The target is LacA, a subunit of galactose-6-phosphate isomerase from Enterococcus faecalis.

Here is its sequence: MRVILGSDLDGIKLKAEMKQYLLQEKVEVIDKSESASEDFIEATLAVAHEVLKDTESLGIVFDGYGAGSFMTAAKIKGMIVAELSDERSAYMAREHNNARMITVGAKIVGTELAKNIIKEFLTGHYAGGRHQIRVDMLNKMA

Our starting binder is this nanobody, numbered sequentially along its chain: QLQLVESGGGLVQAGGSLRLSCTASGRTSSMGWFRQGPGKEREFVALIIVAVGITYYADSVKGRFTISRDNAKNTLYLQMNSLKSEDTAVYYCAATGLREGGGIRTLYWGKGTRVTVSS

Co-folded model of the target and the binder:
Amino acid sequence: MRVILGSDLDGIKLKAEMKQYLLQEKVEVIDKSESASEDFIEATLAVAHEVLKDTESLGIVFDGYGAGSFMTAAKIKGMIVAELSDERSAYMAREHNNARMITVGAKIVGTELAKNIIKEFLTGHYAGGRHQIRVDMLNKMA
Amino acid sequence: QLQLVESGGGLVQAGGSLRLSCTASGRTSSMGWFRQGPGKEREFVALIIVAVGITYYADSVKGRFTISRDNAKNTLYLQMNSLKSEDTAVYYCAATGLREGGGIRTLYWGKGTRVTVSS
């Protein structure tokens, strides 16, 4: 599993902290914003484009409030994105919606909550089966 | 089901001004404007975070456009000044609802309002 990271200036610090956490957990990370993107639009498009290259990558974009990146990603065909500010929503986004990308507001959540959100998003990654087959069919029809 | 209704589009000469409105049928957490010009993809224009009133703008509109909101009327505005032919587009209102029943915030779009800037 590969995790694709991006951020604007508001999210750069939280992204760096979460990148260190993910590397310590032996997760493969691709950072699209090693220098912060000028705005959340650029960061979001870079992450989404990389996620859509395969079926296993997951994306995380950090900006100030999460909303701008969410709105940007949501217009991208084939992308299922969720704006998250708690770990319960992260679990629900994977279990119910099979979200491939999440957005997190650095001015909304602190470091420890962000780790829990990411942990639930990644560990809640769908194991497949009946639900995955149905989701794949719906995406193919879109 | 959040409904978004835009109004205020029209024909205006370059250098002129226009004010767009978007009324939401329910509570929102964030609201914004996107636009789609001829032969272009839909692009971000402006965003407001409702609870704190913080705003963001695309570089191409900074200093010319102002996003604002009337909380009592649940109405989003875009004041567009010093209009240029490049601003010609269909302008779409976008909004996220409040968190509903343990679910994910849903993104809603209006049907759009056309702005034409003649030179």

Computation, not measurement, supplies every structure and decides whether a substitution strengthens, weakens or preserves binding.

We begin with G102V in the binder, which is predicted to improve binding. Glycine only grazes the target's M92, and valine does the same, while binder R99 and I104 actually lose contacts. The contacts don't explain the gain; perhaps replacing a flexible glycine steadies the loop. This candidate becomes the template, the best design so far, on which we build.

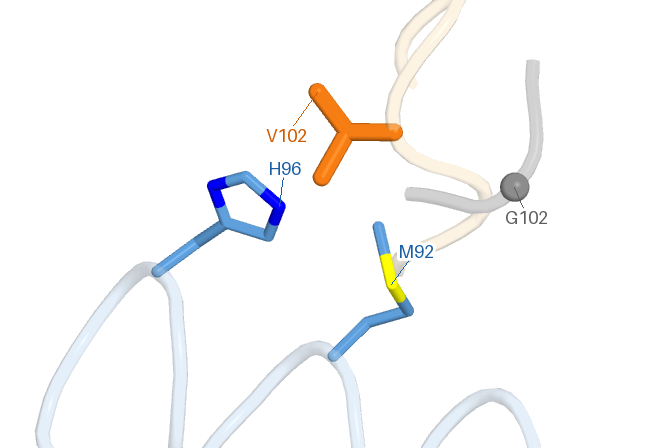
G102V near target M92 and H96, with the old side chain in gray, the new one in orange and the target's residues in blue. Each close-up shows one of several predicted models, with close polar atoms joined by dashes; only those that persist from model to model count as bonds in the text.

Next comes T96R, and it is predicted to impair binding severely. The threonine rests against the target's F70 and M71, whereas with arginine the binder can't be placed reliably. A long, charged side chain probably fits poorly against this hydrophobic pair.

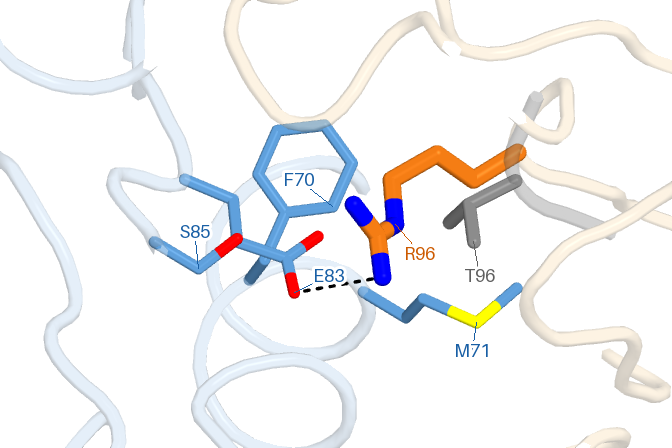
T96R with target F70, M71, E83 and S85.

Now take I54V and R105H together, a pair predicted to be neutral. Valine meets the target's Y65, as isoleucine did. Arginine lay against target E83 and hydrogen-bonded to S85; histidine leans on target F70 instead, and binder L107 loses its own contact there. Gains and losses may cancel, and the template stays.

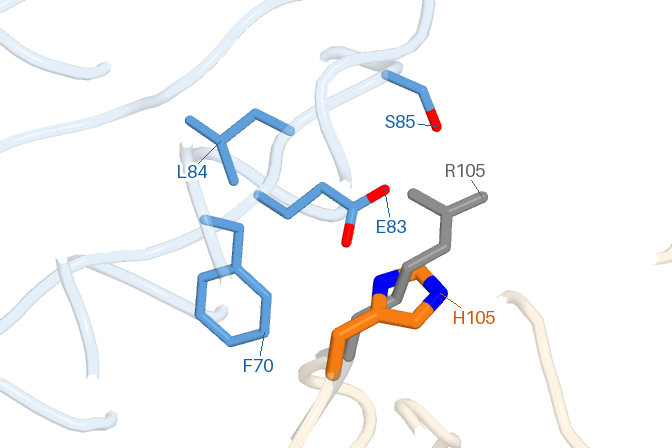
R105H with target F70, E83, L84 and S85.

On its own, I54V is predicted to boost binding. Both side chains touch the target's Y65, so the contacts offer no clear reason, though valine, one carbon smaller, may sit more comfortably against the ring. This suggests that histidine offset a benefit in the previous candidate. V54 joins the template.

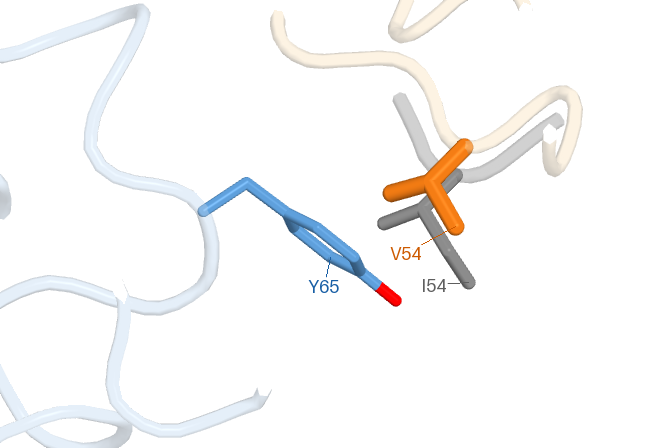
I54V beside target Y65.

The same trim at another position, I49V, is predicted to diminish binding. Valine still reaches target Y65, but binder L47 loses target M71 and binder R105 loses target E83, even as binder I104 picks up target N97. Isoleucine's extra carbon may help seat the wider interface, and we keep it.

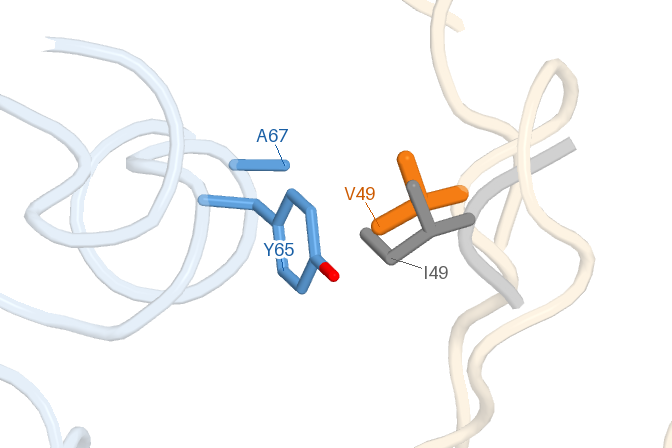
I49V with target Y65 and A67.

With G103H, the prediction is a harmless change. Glycine hardly reaches the target's S89; histidine makes a backbone hydrogen bond to it and lies against target R88 and M92. Meanwhile, binder R105 slips off target E83. New contacts in one place need not add up to a better complex, and G103 remains.

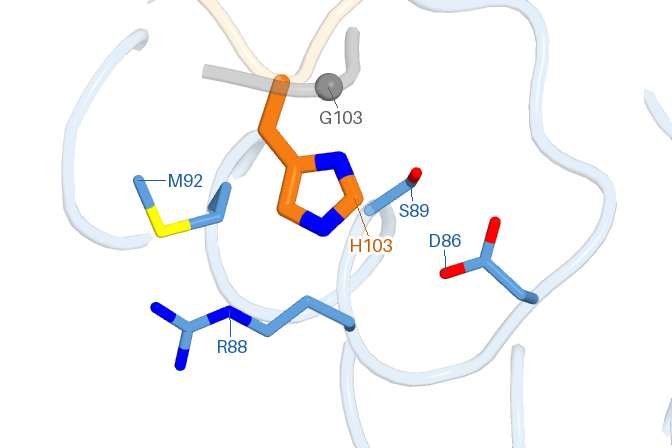
G103H with target D86, R88, S89 and M92.

Our next candidate, T96L, is predicted to be slightly deleterious. Leucine keeps threonine's contacts with target F70 and M71 and adds A67. The binder's loop gains polar contacts too, but its L47 loses target A67 and its V54 loses target Y65. Leucine suits a greasy surface, yet its bulk may displace other residues, and it isn't kept.

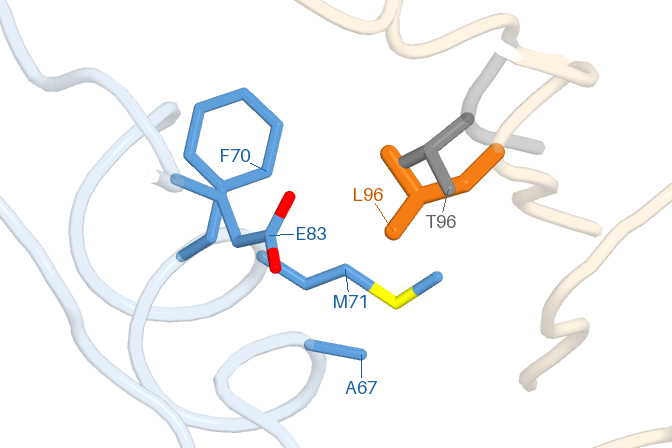
T96L with target A67, F70, M71 and E83.

Combining T96V with V102G is predicted to destabilize the complex greatly. In the template, T96 sits on target F70 and M71, and V102 brushes target M92; the candidate has no dependable docking arrangement. One substitution swaps threonine's hydroxyl for a methyl, and the other undoes our earlier gain. We can't divide the blame, and we take neither.

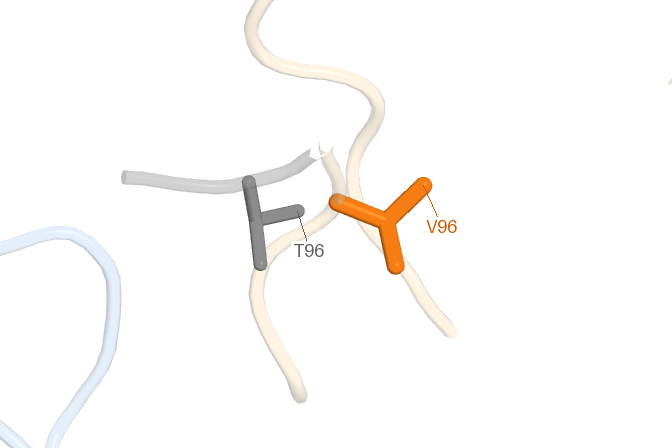
T96V, with the old binder laid onto the new pose and no target residue near enough to draw.

What about Y56F? It is predicted to leave binding about the same. Tyrosine contacts the target's F40, and phenylalanine contacts both F40 and Y65. The aromatic ring seems to be enough here, with the hydroxyl dispensable. The template retains Y56.

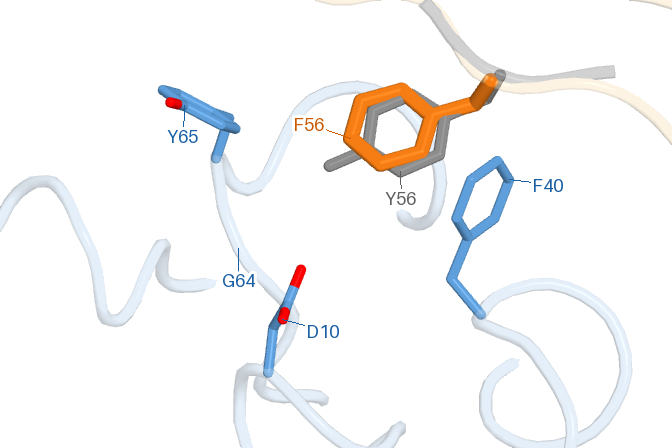
Y56F with target D10, F40, G64 and Y65.

G97A and R105K arrive together, and they are predicted to be beneficial. Binder position 97 has no lasting target contact as either glycine or alanine. At 105, the template's arginine rests against target E83, while lysine both rests there and forms a salt bridge. That charge pairing is a plausible reason, though alanine might also stiffen the loop, and this candidate can't separate them. Both enter the template.

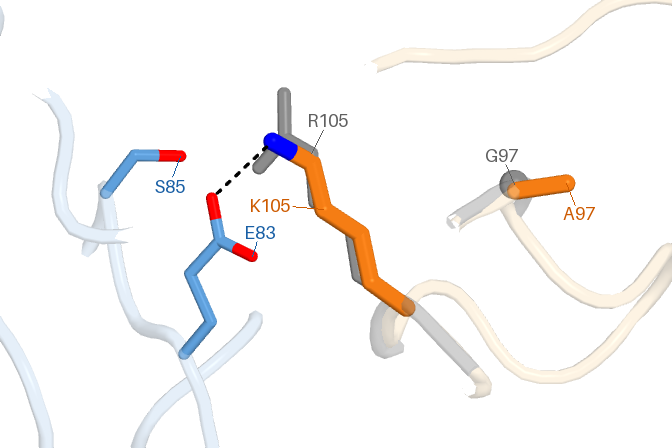
R105K and G97A with target E83 and S85.

V52W is predicted to be harmful, though with some doubt. Tryptophan keeps valine's contact with target Y65 and extends to I108. Elsewhere, binder L47 loses target F40, and binder L107 trades target F70 for A74. The large ring may gain its reach by shifting the binder, so valine stays.

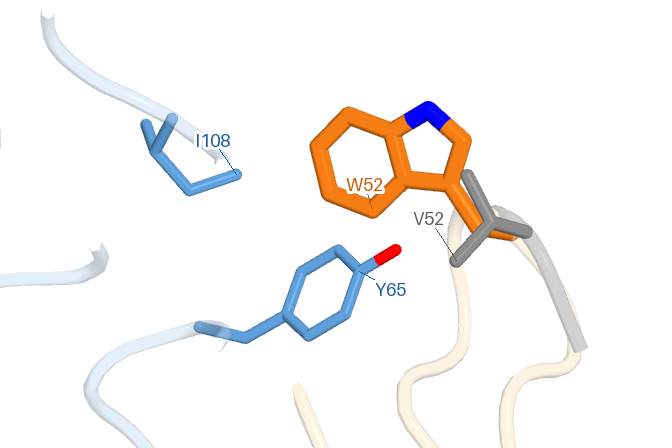
V52W with target Y65 and I108.

Pairing V102W with K105R is predicted to impair binding. Where valine only skimmed target M92, tryptophan settles against R88 and M92, and binder I104 loses its hold on that methionine. Arginine preserves the salt bridge to target E83. Tryptophan may be competing with I104, but either substitution could be responsible, and neither is kept.

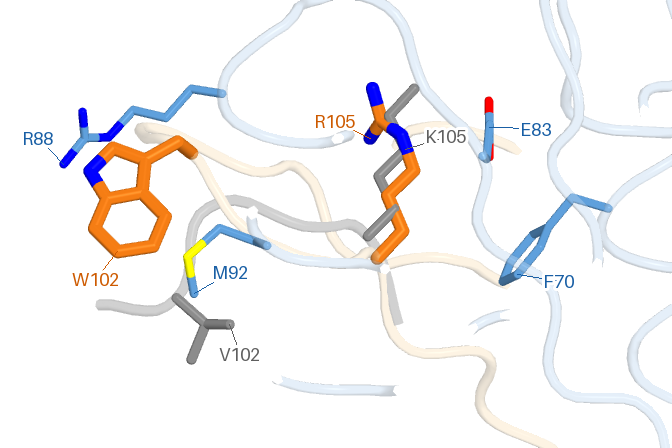
K105R and V102W with target F70, E83, R88 and M92.

We return to T96L, now on the updated template, where it is predicted to diminish binding. Leucine again adds target A67 to F70 and M71. This time binder I104 loses target M92, and binder L107 loses target F70. In both backgrounds the added contact comes with losses elsewhere, which suggests limited room. Threonine stays.

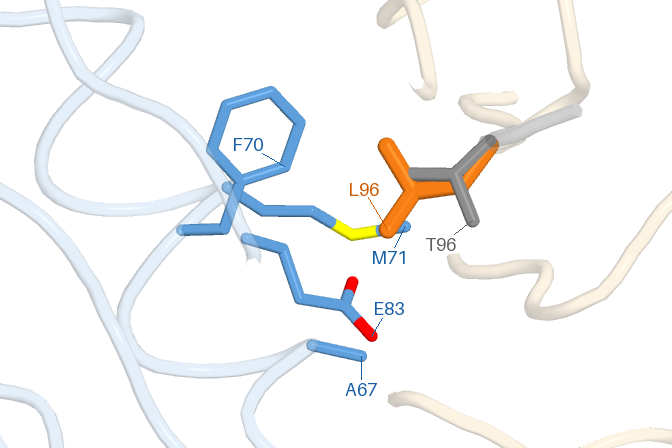
T96L among target A67, F70, M71 and E83.

For R99Y, the predicted effect is neutral. In this template the arginine has no consistent partner on the target, and tyrosine finds none either. That is probably why exchanging a charge for a ring matters so little. We carry on with R99.

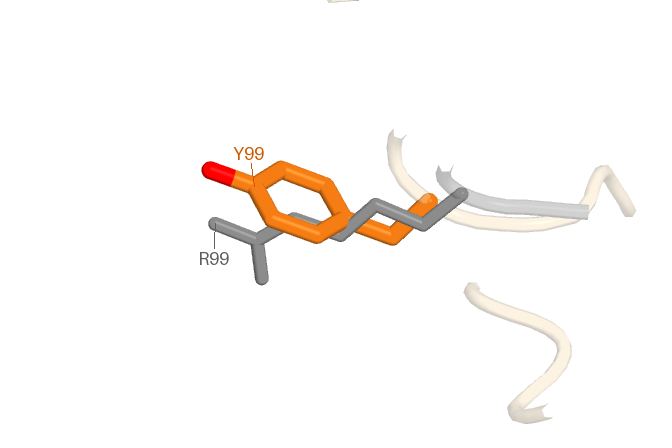
R99Y, with no target residue close enough to draw.

The double substitution L47F and L107W is predicted to be highly deleterious. L47 nestles against target F40, A67 and M71, and L107 against target F70 and M71. With both enlarged, the model finds no trustworthy placement for the binder. Crowding around that methionine is a reasonable guess, although we can't say which ring is responsible. Both leucines remain.

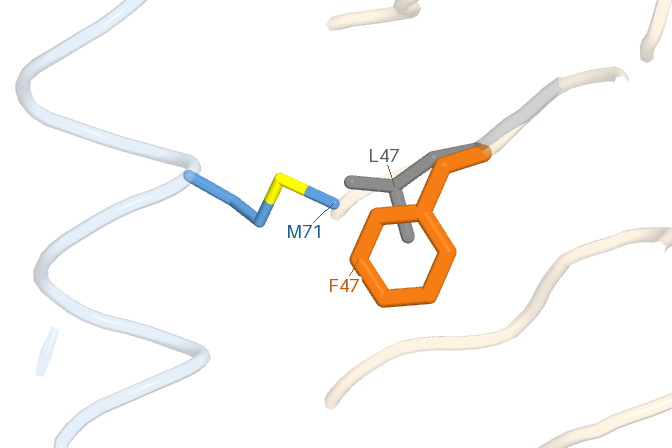
L47F near target M71, with the old binder laid onto the new pose.

Taken alone, K105R is predicted to destabilize the complex. So lysine does matter in this template, and it stays. Yet both residues touch target E83 and form the salt bridge, so charge can't be the whole story. With arginine, binder F34 loses target K75 and binder L47 loses target F40, while other contacts appear. Lysine's smaller tip may allow the pairing with a better overall fit.

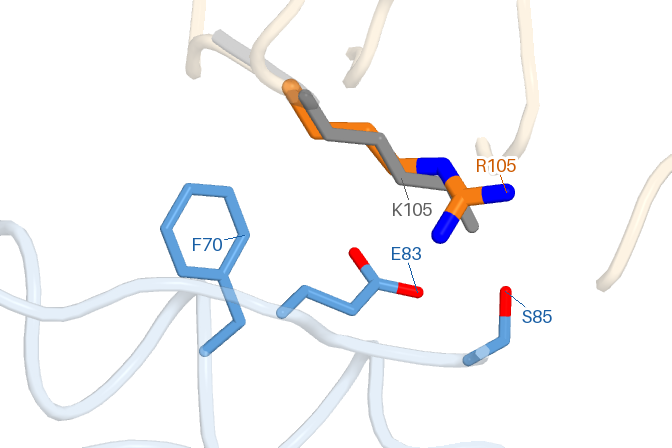
K105R with target F70, E83 and S85.

Then we have L47Y, predicted to diminish binding sharply. Tyrosine keeps leucine's contacts with target F40, A67 and M71, and even adds G68, with a hydrogen bond to its backbone. But binder Y56 loses target F40, and binder L107 loses target F70. An aromatic ring here may wedge the surfaces apart, which would also fit the candidate containing L47F. The template is unchanged.

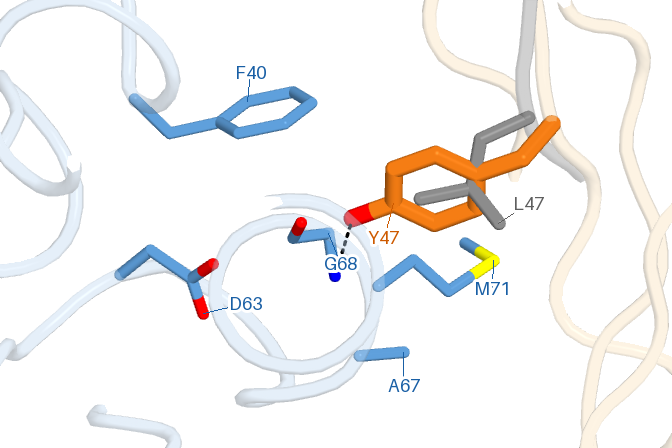
L47Y with target F40, D63, A67, G68 and M71.

A94W is predicted to be harmful. Alanine and tryptophan both touch the target's M71, but with tryptophan present, binder L47 and L107 lose that methionine, and L47 also loses target A67. Binder F44 gains a contact with target M71, apparently too little to compensate. The big ring seems to push the leucines aside, and we keep alanine.

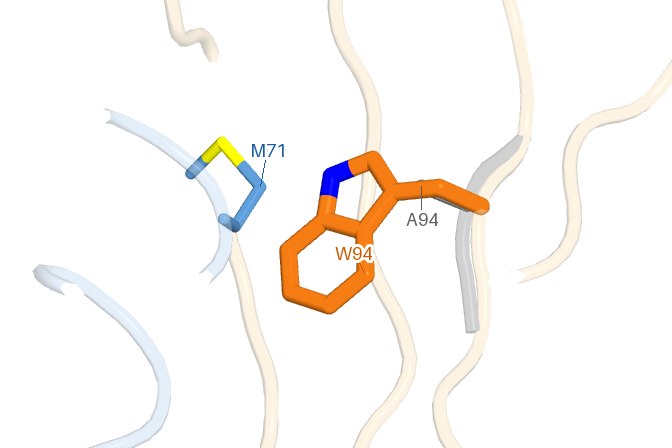
A94W beside target M71.

With V102S, binding is predicted to hold steady. Serine, like valine, makes only glancing contact with target M92. Since a small polar residue does about as well, valine's earlier advantage probably owes more to replacing glycine than to hydrophobic contact. V102 stays in the template.

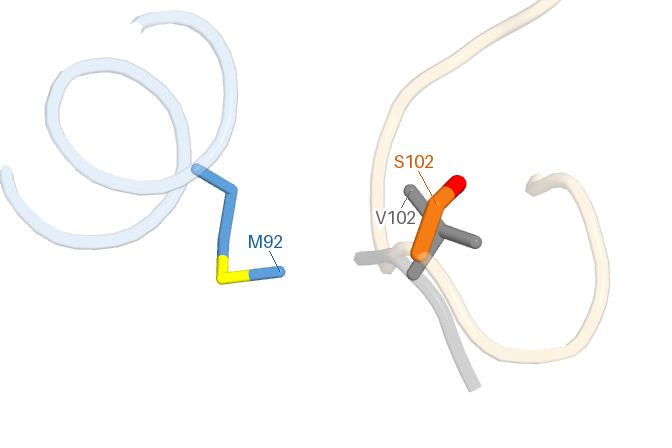
V102S beside target M92.

The best design therefore carries G102V, I54V, G97A and R105K. It is predicted to bind far better than the starting nanobody, with moderate confidence in the modelled interface.

Here is its sequence: QLQLVESGGGLVQAGGSLRLSCTASGRTSSMGWFRQGPGKEREFVALIIVAVGVTYYADSVKGRFTISRDNAKNTLYLQMNSLKSEDTAVYYCAATALREGVGIKTLYWGKGTRVTVSS

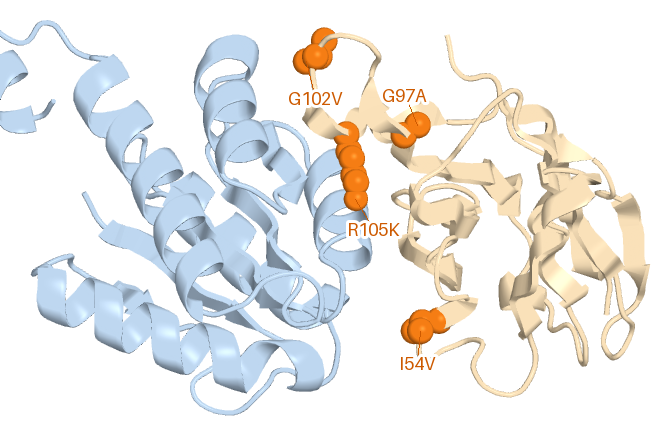
The whole final complex, with the target in pale blue, the binder in pale orange and the side chains that differ from the start as orange spheres.

So what does this target want from a binder? The predictions favor modestly sized side chains over the hydrophobic surface formed by its F40, A67, F70 and M71. On the binder, that means leucines at 47 and 107, a small alanine at 94 and a small, polar threonine at 96, flanked by F34 and F44. Around the target's Y65, they favor branched aliphatic residues sized to each position: the binder's I49, V52 and V54. Binder position 56 reaches target F40 with an aromatic ring, and tyrosine or phenylalanine serves.

In the binder's long loop, the predictions favor lysine over arginine at 105, opposite target E83, and valine or serine at 102, where glycine appears less suitable. Binder G103 and I104 hold the loop against target S89 and M92, while positions 99 and 103 tolerate the substitutions tried.

What they disfavor most is extra bulk around the target's M71, such as an aromatic ring at binder position 47 or 94, or a longer side chain at 96. A larger residue often makes a new contact of its own, so always check what its neighbors lose.